The target is small ribosomal subunit protein bS6 from Acinetobacter baylyi.

Target sequence: MRHYEIVLLVHPDQSDQVVGMVERYISQIKEADGQIHRLEDWGRRQLAYPINKIHKAHYILMNVECGQTTLDELEELFRYNDAIIRNIIIRREHAITEESLLAKSAEEKRARKAQREEAQQIQDSAEA

Starting nanobody, numbered sequentially along the chain: EVQLVESGGGLVQAGGSLRLSCVASGITLSSLALAWYRQPPGNERDWVATIIRGKTYYADSVKGRFTVSRDNAKNTLYLQMNSLEPEDTATYYCWDQGYEIWGQGTLVTVSS

This is the structural model for those sequences.
């Protein structure tokens, strides 16, 4: 078995299908004695660049351990799933379980925003 | 303070060149996608170019004329704009995908 990093970009209008399709892919991997080492659901985000005039997608990040047969089956499922506008599969040498750089960056941004909003609320209360 | 600051805009004649810079402060530019967008007067913001892990992508209207690059040591994103046309007149913004933040913009005016 080998380690893979899978990024799925799901059409934003089809976000409601994401939970079901991800559960299906997880079950297929586990049924073949594979493992899921990281799963991140990023929701709808602005794309790095437009794809067929689409500017946002629902992002899913999966780090999986599976055999070649399972990977081939997943690639076919992705290719023929009209809700998936892009899939990216990268072979990795090791399991990746750590929170992604994207998750860390967004967490830092949210923490700084929350800190600014708290400071502003305190100032507004003092002025009232 | 976390911000992106664009610079290098100005007035230039058609056929001319400009190089825009976007410097991040308070953060390191993301290792994810970095992009340039532009907003022509009275229009919506349009995608121009993206760089992600050394690969570059361009809107059809700017291919062959614009080059996006980054310098990690200087925490800076660049846009080299050559063969400028009046249609390139816009406010240019940089965007960091990881932090989902925009710069304030720099105005480029291309006269005929």
């Amino acid at each position: 078995m080998r380690h893979y990093e899978i990024v799925l970009l799901v059409h934003p209008d089809q976000s409601d299908q994401v939970v079901g399709m991800v559960e299906r892919y997880i079950s297929q991997i586990k049924e073949a004695d594979g493992q899921i080492h990281r799963l991140e659901d990023w929701g709808r985000r602005q794309l790095a660049y437009p794809i067929n005039k689409i500017h946002k997608a629902h992002y899913i990040l999966m780090n999986v351990e599976c055999g070649q047969t399972t990977l081939d089956e997943l690639e076919e499922l992705f290719r023929y799933n009209d809700a998936i506008i892009r899939n990216i599969i990268i072979r990795r040498e090791h399991a990746i379980t750590e929170e992604s750089l994207l998750a860390k960056s967004a967490e830092e941004k949210r923490a700084r925003k929350a800190q600014r909003e708290e400071a502003q609320q305190i100032q507004d209360s003092a002025e009232a | 303070e976390v911000q992106l600051v664009e610079s290098g805009g100005g007035l230039v004649q058609a056929g001319g060149s400009l190089r825009l810079s976007c410097v991040a402060s308070g953060i390191t530019l993301s290792s994810l996608a970095l992009a340039w967008y532009r907003q022509p007067p009275g229009n919506e913001r349009d995608w121009v170019a993206t760089i992600i892990r050394g690969k570059t992508y361009y809107a059809d209207s700017v291919k062959g004329r614009f080059t996006v690059s980054r310098d990690n040591a200087k925490n800076t994103l660049y846009l080299q704009m050559n063969s400028l046309e009046p249609e390139d007149t816009a406010t240019y913004y940089c965007w960091d995908q990881g932090y989902e933040i925009w710069g304030q913009g720099t105005l480029v005016t291309v006269s005929s």

Every structure and outcome here is a computed prediction, not a measurement.

Round 1: What do the nanobody mutations A33V+Y57L do, in binding loops CDR1 and CDR2?

Result: Predicted affinity falls, so the starting design remains the incumbent. A33 rests against target A48, and Y57 against target Y49. The variant has no reliable pose, perhaps because valine crowds the first contact or leucine cannot replace the aromatic ring at the second.

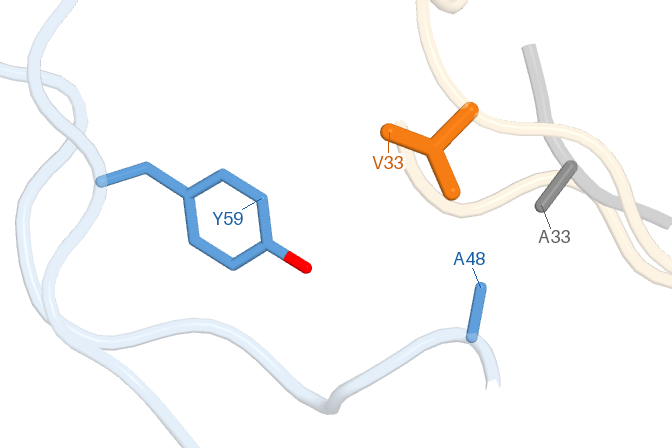
A33V near target A48 and Y59, with the old side chain gray, the new one orange and target residues blue. Here and below, any dashes link polar atoms that lie close in one sampled model; the discussion ignores those that don't recur across predictions.

Round 2: How does Y99H fare in CDR3?

Result: It underperforms in silico. Y99 lies against target S105 and hydrogen-bonds to target E108, a partner the shorter histidine may not reach.

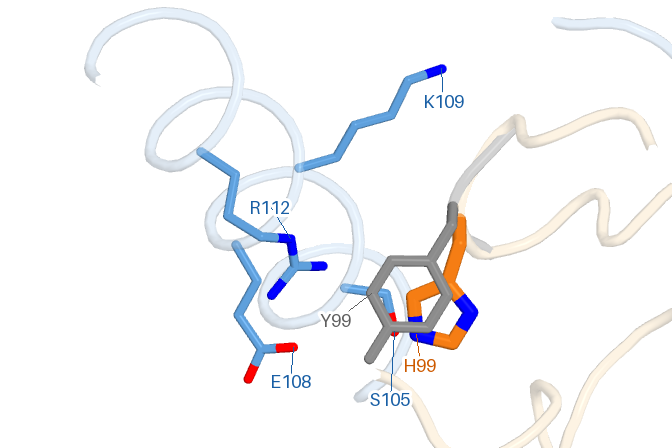
Y99H laid onto the earlier pose, near target S105, E108, K109 and R112.

Round 3: What about E100Q, next door?

Result: The mutation is predicted to be harmful. E100 forms a salt bridge with target R45. Glutamine has a similar shape but is neutral, which suggests that the charge matters.

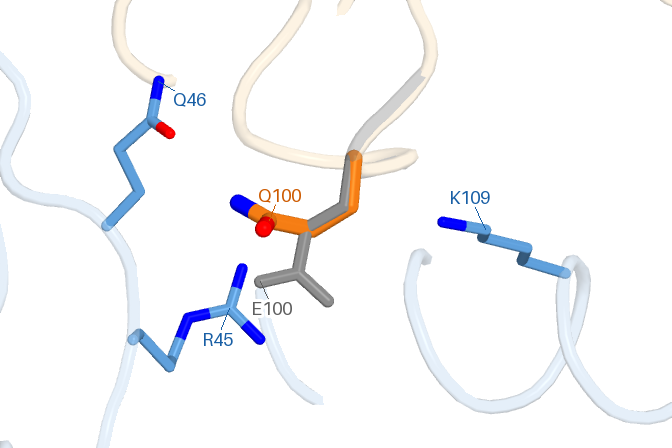
E100Q laid onto the earlier pose, near target R45, Q46 and K109.

Round 4: What happens with L32H in CDR1?

Result: Predicted affinity rises, and this becomes the incumbent. Leucine leaned on target L102, whereas histidine hydrogen-bonds to S105 on the same helix. A polar ring may suit that nearby hydroxyl.

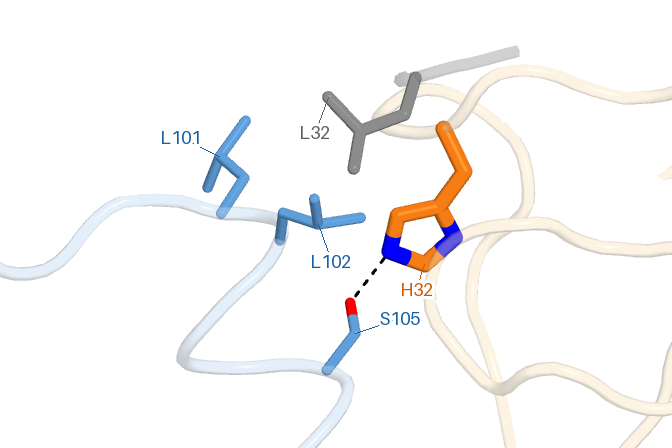
L32H beside target L101, L102 and S105.

Round 5: How does Y99W compare?

Result: It underperforms in silico and is dropped. Tryptophan lacks the tyrosine hydroxyl that can bond to target E108, and its larger ring may not settle into the loop as it stands.

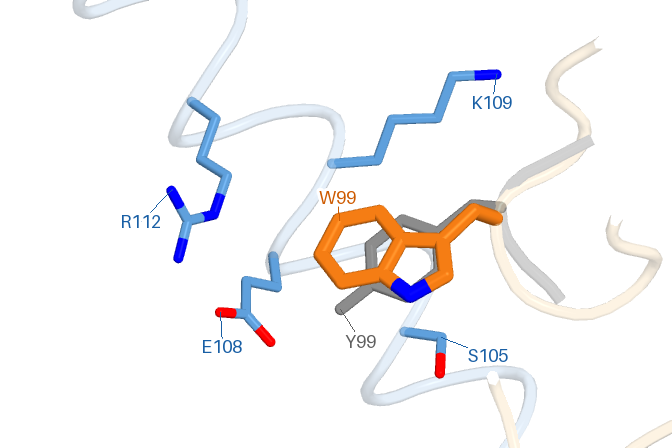
Y99W beside target S105, E108, K109 and R112.

Round 6: What comes of S31T+T50N+Y99D, one in each loop?

Result: Predicted affinity falls sharply. S31 only grazes target L101, but T50 hydrogen-bonds to the backbone of target A48, and asparagine may spoil that geometry. Aspartate at 99 would also put negative charge near target E108. The effects cannot be separated.

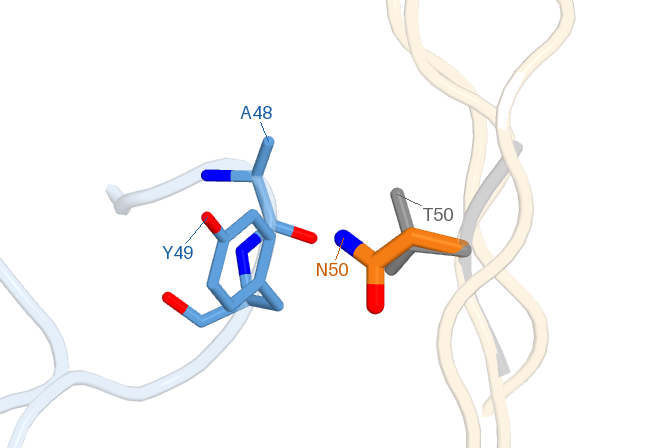
T50N laid onto the earlier pose, near target A48 and Y49.

Round 7: And I52K+W95F, in CDR2 and CDR3?

Result: The pair is predicted to be very harmful. I52 sits against target A48 and Y49, and W95 against target Q46 and L47. Lysine may bring charge into a nonpolar contact, while phenylalanine offers less surface than tryptophan.

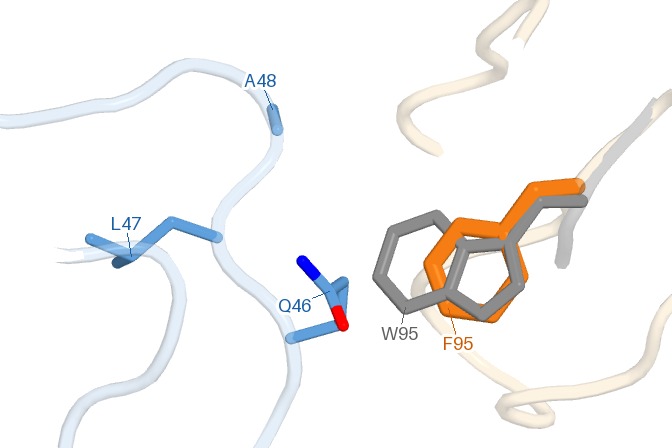
W95F beside target Q46, L47 and A48.

Round 8: What does T50N+Q97L+I101V do?

Result: It underperforms badly in silico. Besides altering T50, it replaces CDR3's Q97, which hydrogen-bonds to target Y59 and the Q46 backbone, with a side chain that can do neither. It also shortens I101, which touches target K109. Any of these could contribute.

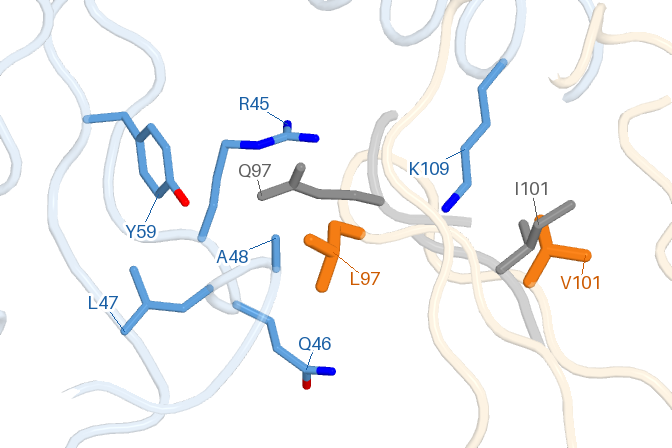
Q97L+I101V laid onto the earlier pose, near target R45 through A48, Y59 and K109.

Round 9: How about H32Y+Y99N+E100D?

Result: Predicted affinity falls steeply. Tyrosine may not preserve H32's bond to target S105, asparagine removes the ring lying on target S105 and E108, and aspartate has less reach toward target R45. With no dependable pose, these remain guesses.

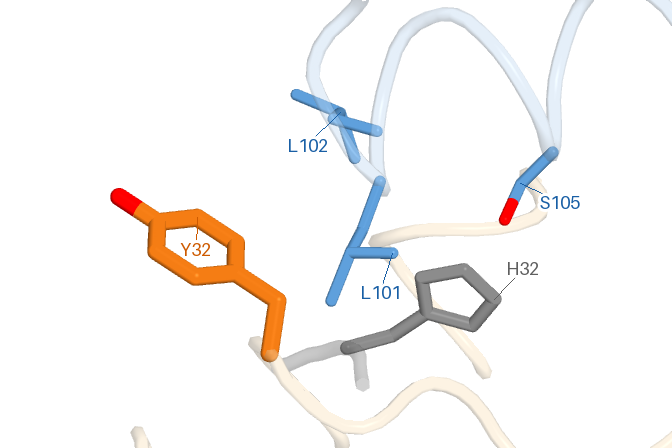
H32Y laid onto the earlier pose, near target L101, L102 and S105.

Round 10: What follows from G98E+Y99W in CDR3?

Result: The pair outperforms the incumbent in silico and is carried forward with L32H. G98's backbone bond to target R45 gives way to E98 packing against target L102. W99 loses tyrosine's hydrogen bond to target E108 but spreads across E108, K109 and R112, whose long side chains suit a broad ring. H32's bond to target S105 disappears. Since Y99W alone underperformed, G98E makes the difference in this pairing, perhaps by repositioning the loop.

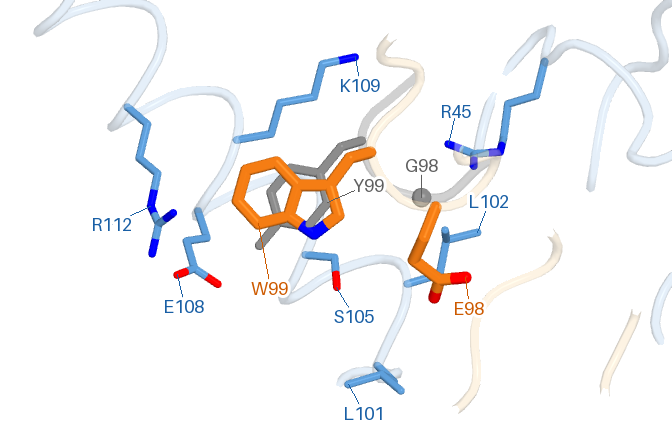
G98E+Y99W beside target R45, L102, E108, K109 and R112.

Round 11: What does Q97F do in the same loop?

Result: It is predicted to be harmful and is set aside. Q97 hydrogen-bonded to target R45, Q46 and Y59. The variant docks differently, with F97 against target E40, D41 and W42. Losing glutamine's polar side chain may unsettle the original pose in this design.

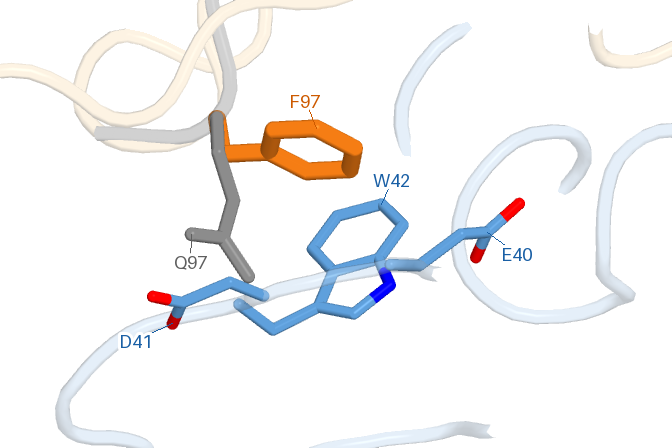
Q97F near target E40, D41 and W42, with the old binder laid onto the new pose.

Round 12: How does G26S+T50P fare, in CDR1 and CDR2?

Result: Predicted affinity falls a long way. G26 bonds to target R112 through its backbone, which serine could in principle retain. Proline lacks T50's hydroxyl for bonding to target A48 and may distort the nanobody's strand, making it the likelier, though unproven, cause.

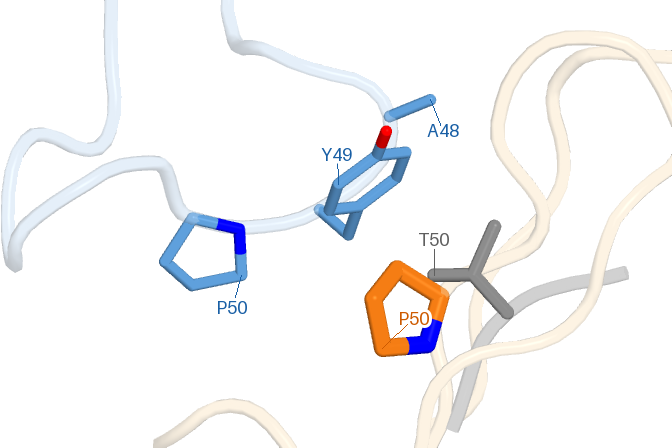
T50P laid onto the earlier pose, near target A48, Y49 and P50.

Round 13: What about E98D+E100R?

Result: The variant underperforms by a wide margin in silico. In the incumbent, E100 forms salt bridges with target R45 and K109, both of which would probably repel arginine. Shortening E98 may also weaken its contact with target L102.

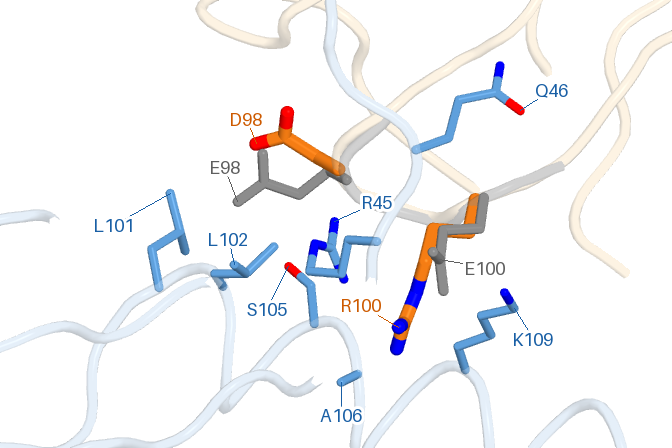
E98D+E100R laid onto the earlier pose, near target R45, L102 and K109.

Round 14: What happens with G26D+A33T+I52L, across CDR1 and CDR2?

Result: The combination is predicted to be helpful and becomes the incumbent. D26 keeps the backbone bond to target R112 and adds a potentially complementary charge. T33 presses on target A48, which alanine only brushed, while L52 eases away from target A48 and Y49. Elsewhere, H32 and E98 gain contact with target L101, T50 leaves target Y49, and E100 loses its salt bridge to target K109. These mixed changes single out no cause.

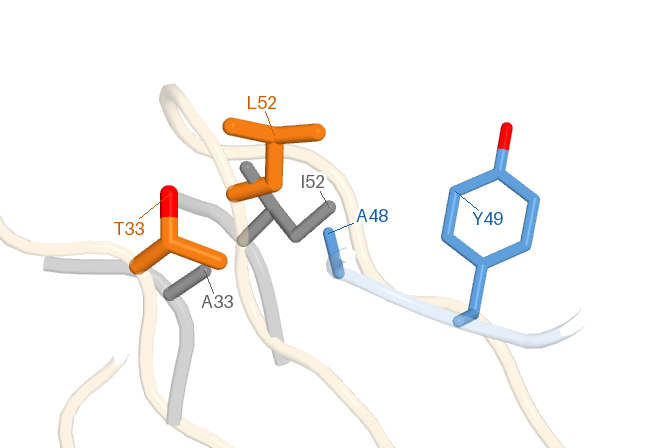
A33T+I52L beside target A48 and Y49.

Round 15: What does Q97F do on this incumbent?

Result: Predicted affinity rises, and the mutation is kept. F97 gives up glutamine's bond to the target Q46 backbone, retains its own backbone bond to target R45, and nestles among target R45, L47, A48, Y59 and L102. That largely nonpolar pocket suits an aromatic ring. Unlike in round 11, Q97 had already lost its bond to Y59, so replacing it may cost less. Meanwhile, T50 regains target Y49, T33 loses target A48, and the nanobody's R53 comes close to the like-charged target R92.

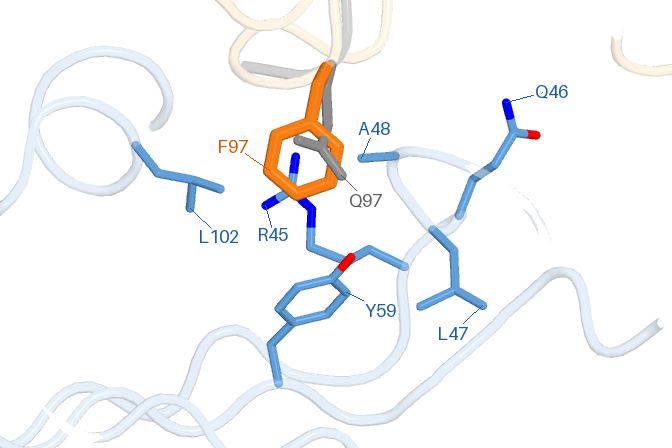
Q97F among target R45, Q46, L47, A48, Y59 and L102.

Round 16: How does T50F+E98N compare?

Result: It is predicted to be very harmful, and the incumbent stays. Phenylalanine adds bulk and cannot make T50's hydrogen bond to target A48. Asparagine may fall short of target L101 and L102, where E98 rests.

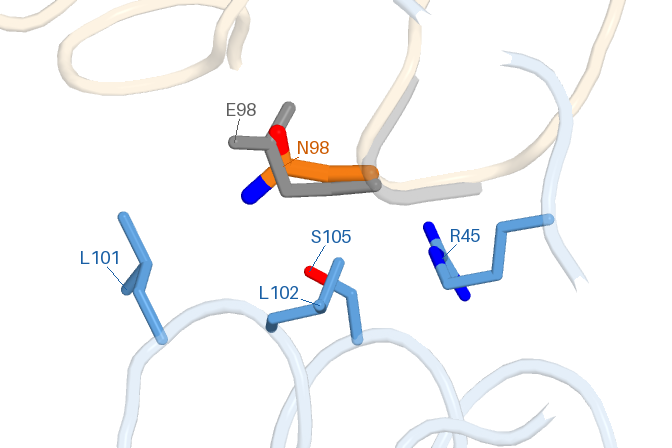
E98N beside target R45, L101, L102 and S105.

The best design overall comes from round 15 and carries G26D+L32H+A33T+I52L+Q97F+G98E+Y99W. It far outperforms the starting nanobody in silico, with a confidently predicted interface.

Final sequence: EVQLVESGGGLVQAGGSLRLSCVASDITLSSHTLAWYRQPPGNERDWVATILRGKTYYADSVKGRFTVSRDNAKNTLYLQMNSLEPEDTATYYCWDFEWEIWGQGTLVTVSS

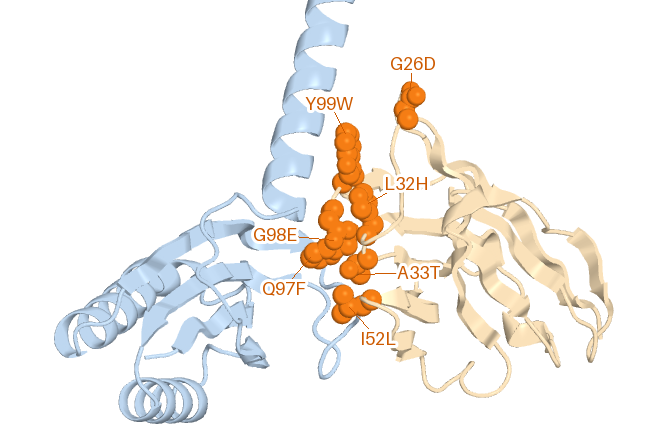
The final complex, with the target pale blue, the nanobody pale orange and side chains that differ from the start as orange spheres.

So what does bS6 want from a binder? The predictions favor a CDR3 that spans the target's strand around R45 and its helix from L101 to R112. That means large rings at nanobody positions 95, 97 and 99: tryptophan against target Q46 and L47, phenylalanine in the pocket by target Y59, and tryptophan along the helix. Glutamate is favored at 98, apparently for its reach to the target's leucines, and at 100 for its charge opposite target R45.

Outside CDR3, the predictions favor a small hydrogen-bonding threonine at 50, facing the target A48 backbone, and histidine at 32, beside the helix. The nanobody's aromatic W47 and Y57 cover target Y49, while its Y37 bonds to target Q46.

They argue against neutral or positive residues at 100, smaller polar residues at 99, and replacing T50, although T50 only ever changes alongside other positions. Context matters too: W99 and F97 each underperform in silico at first, and are favored only with other mutations in place.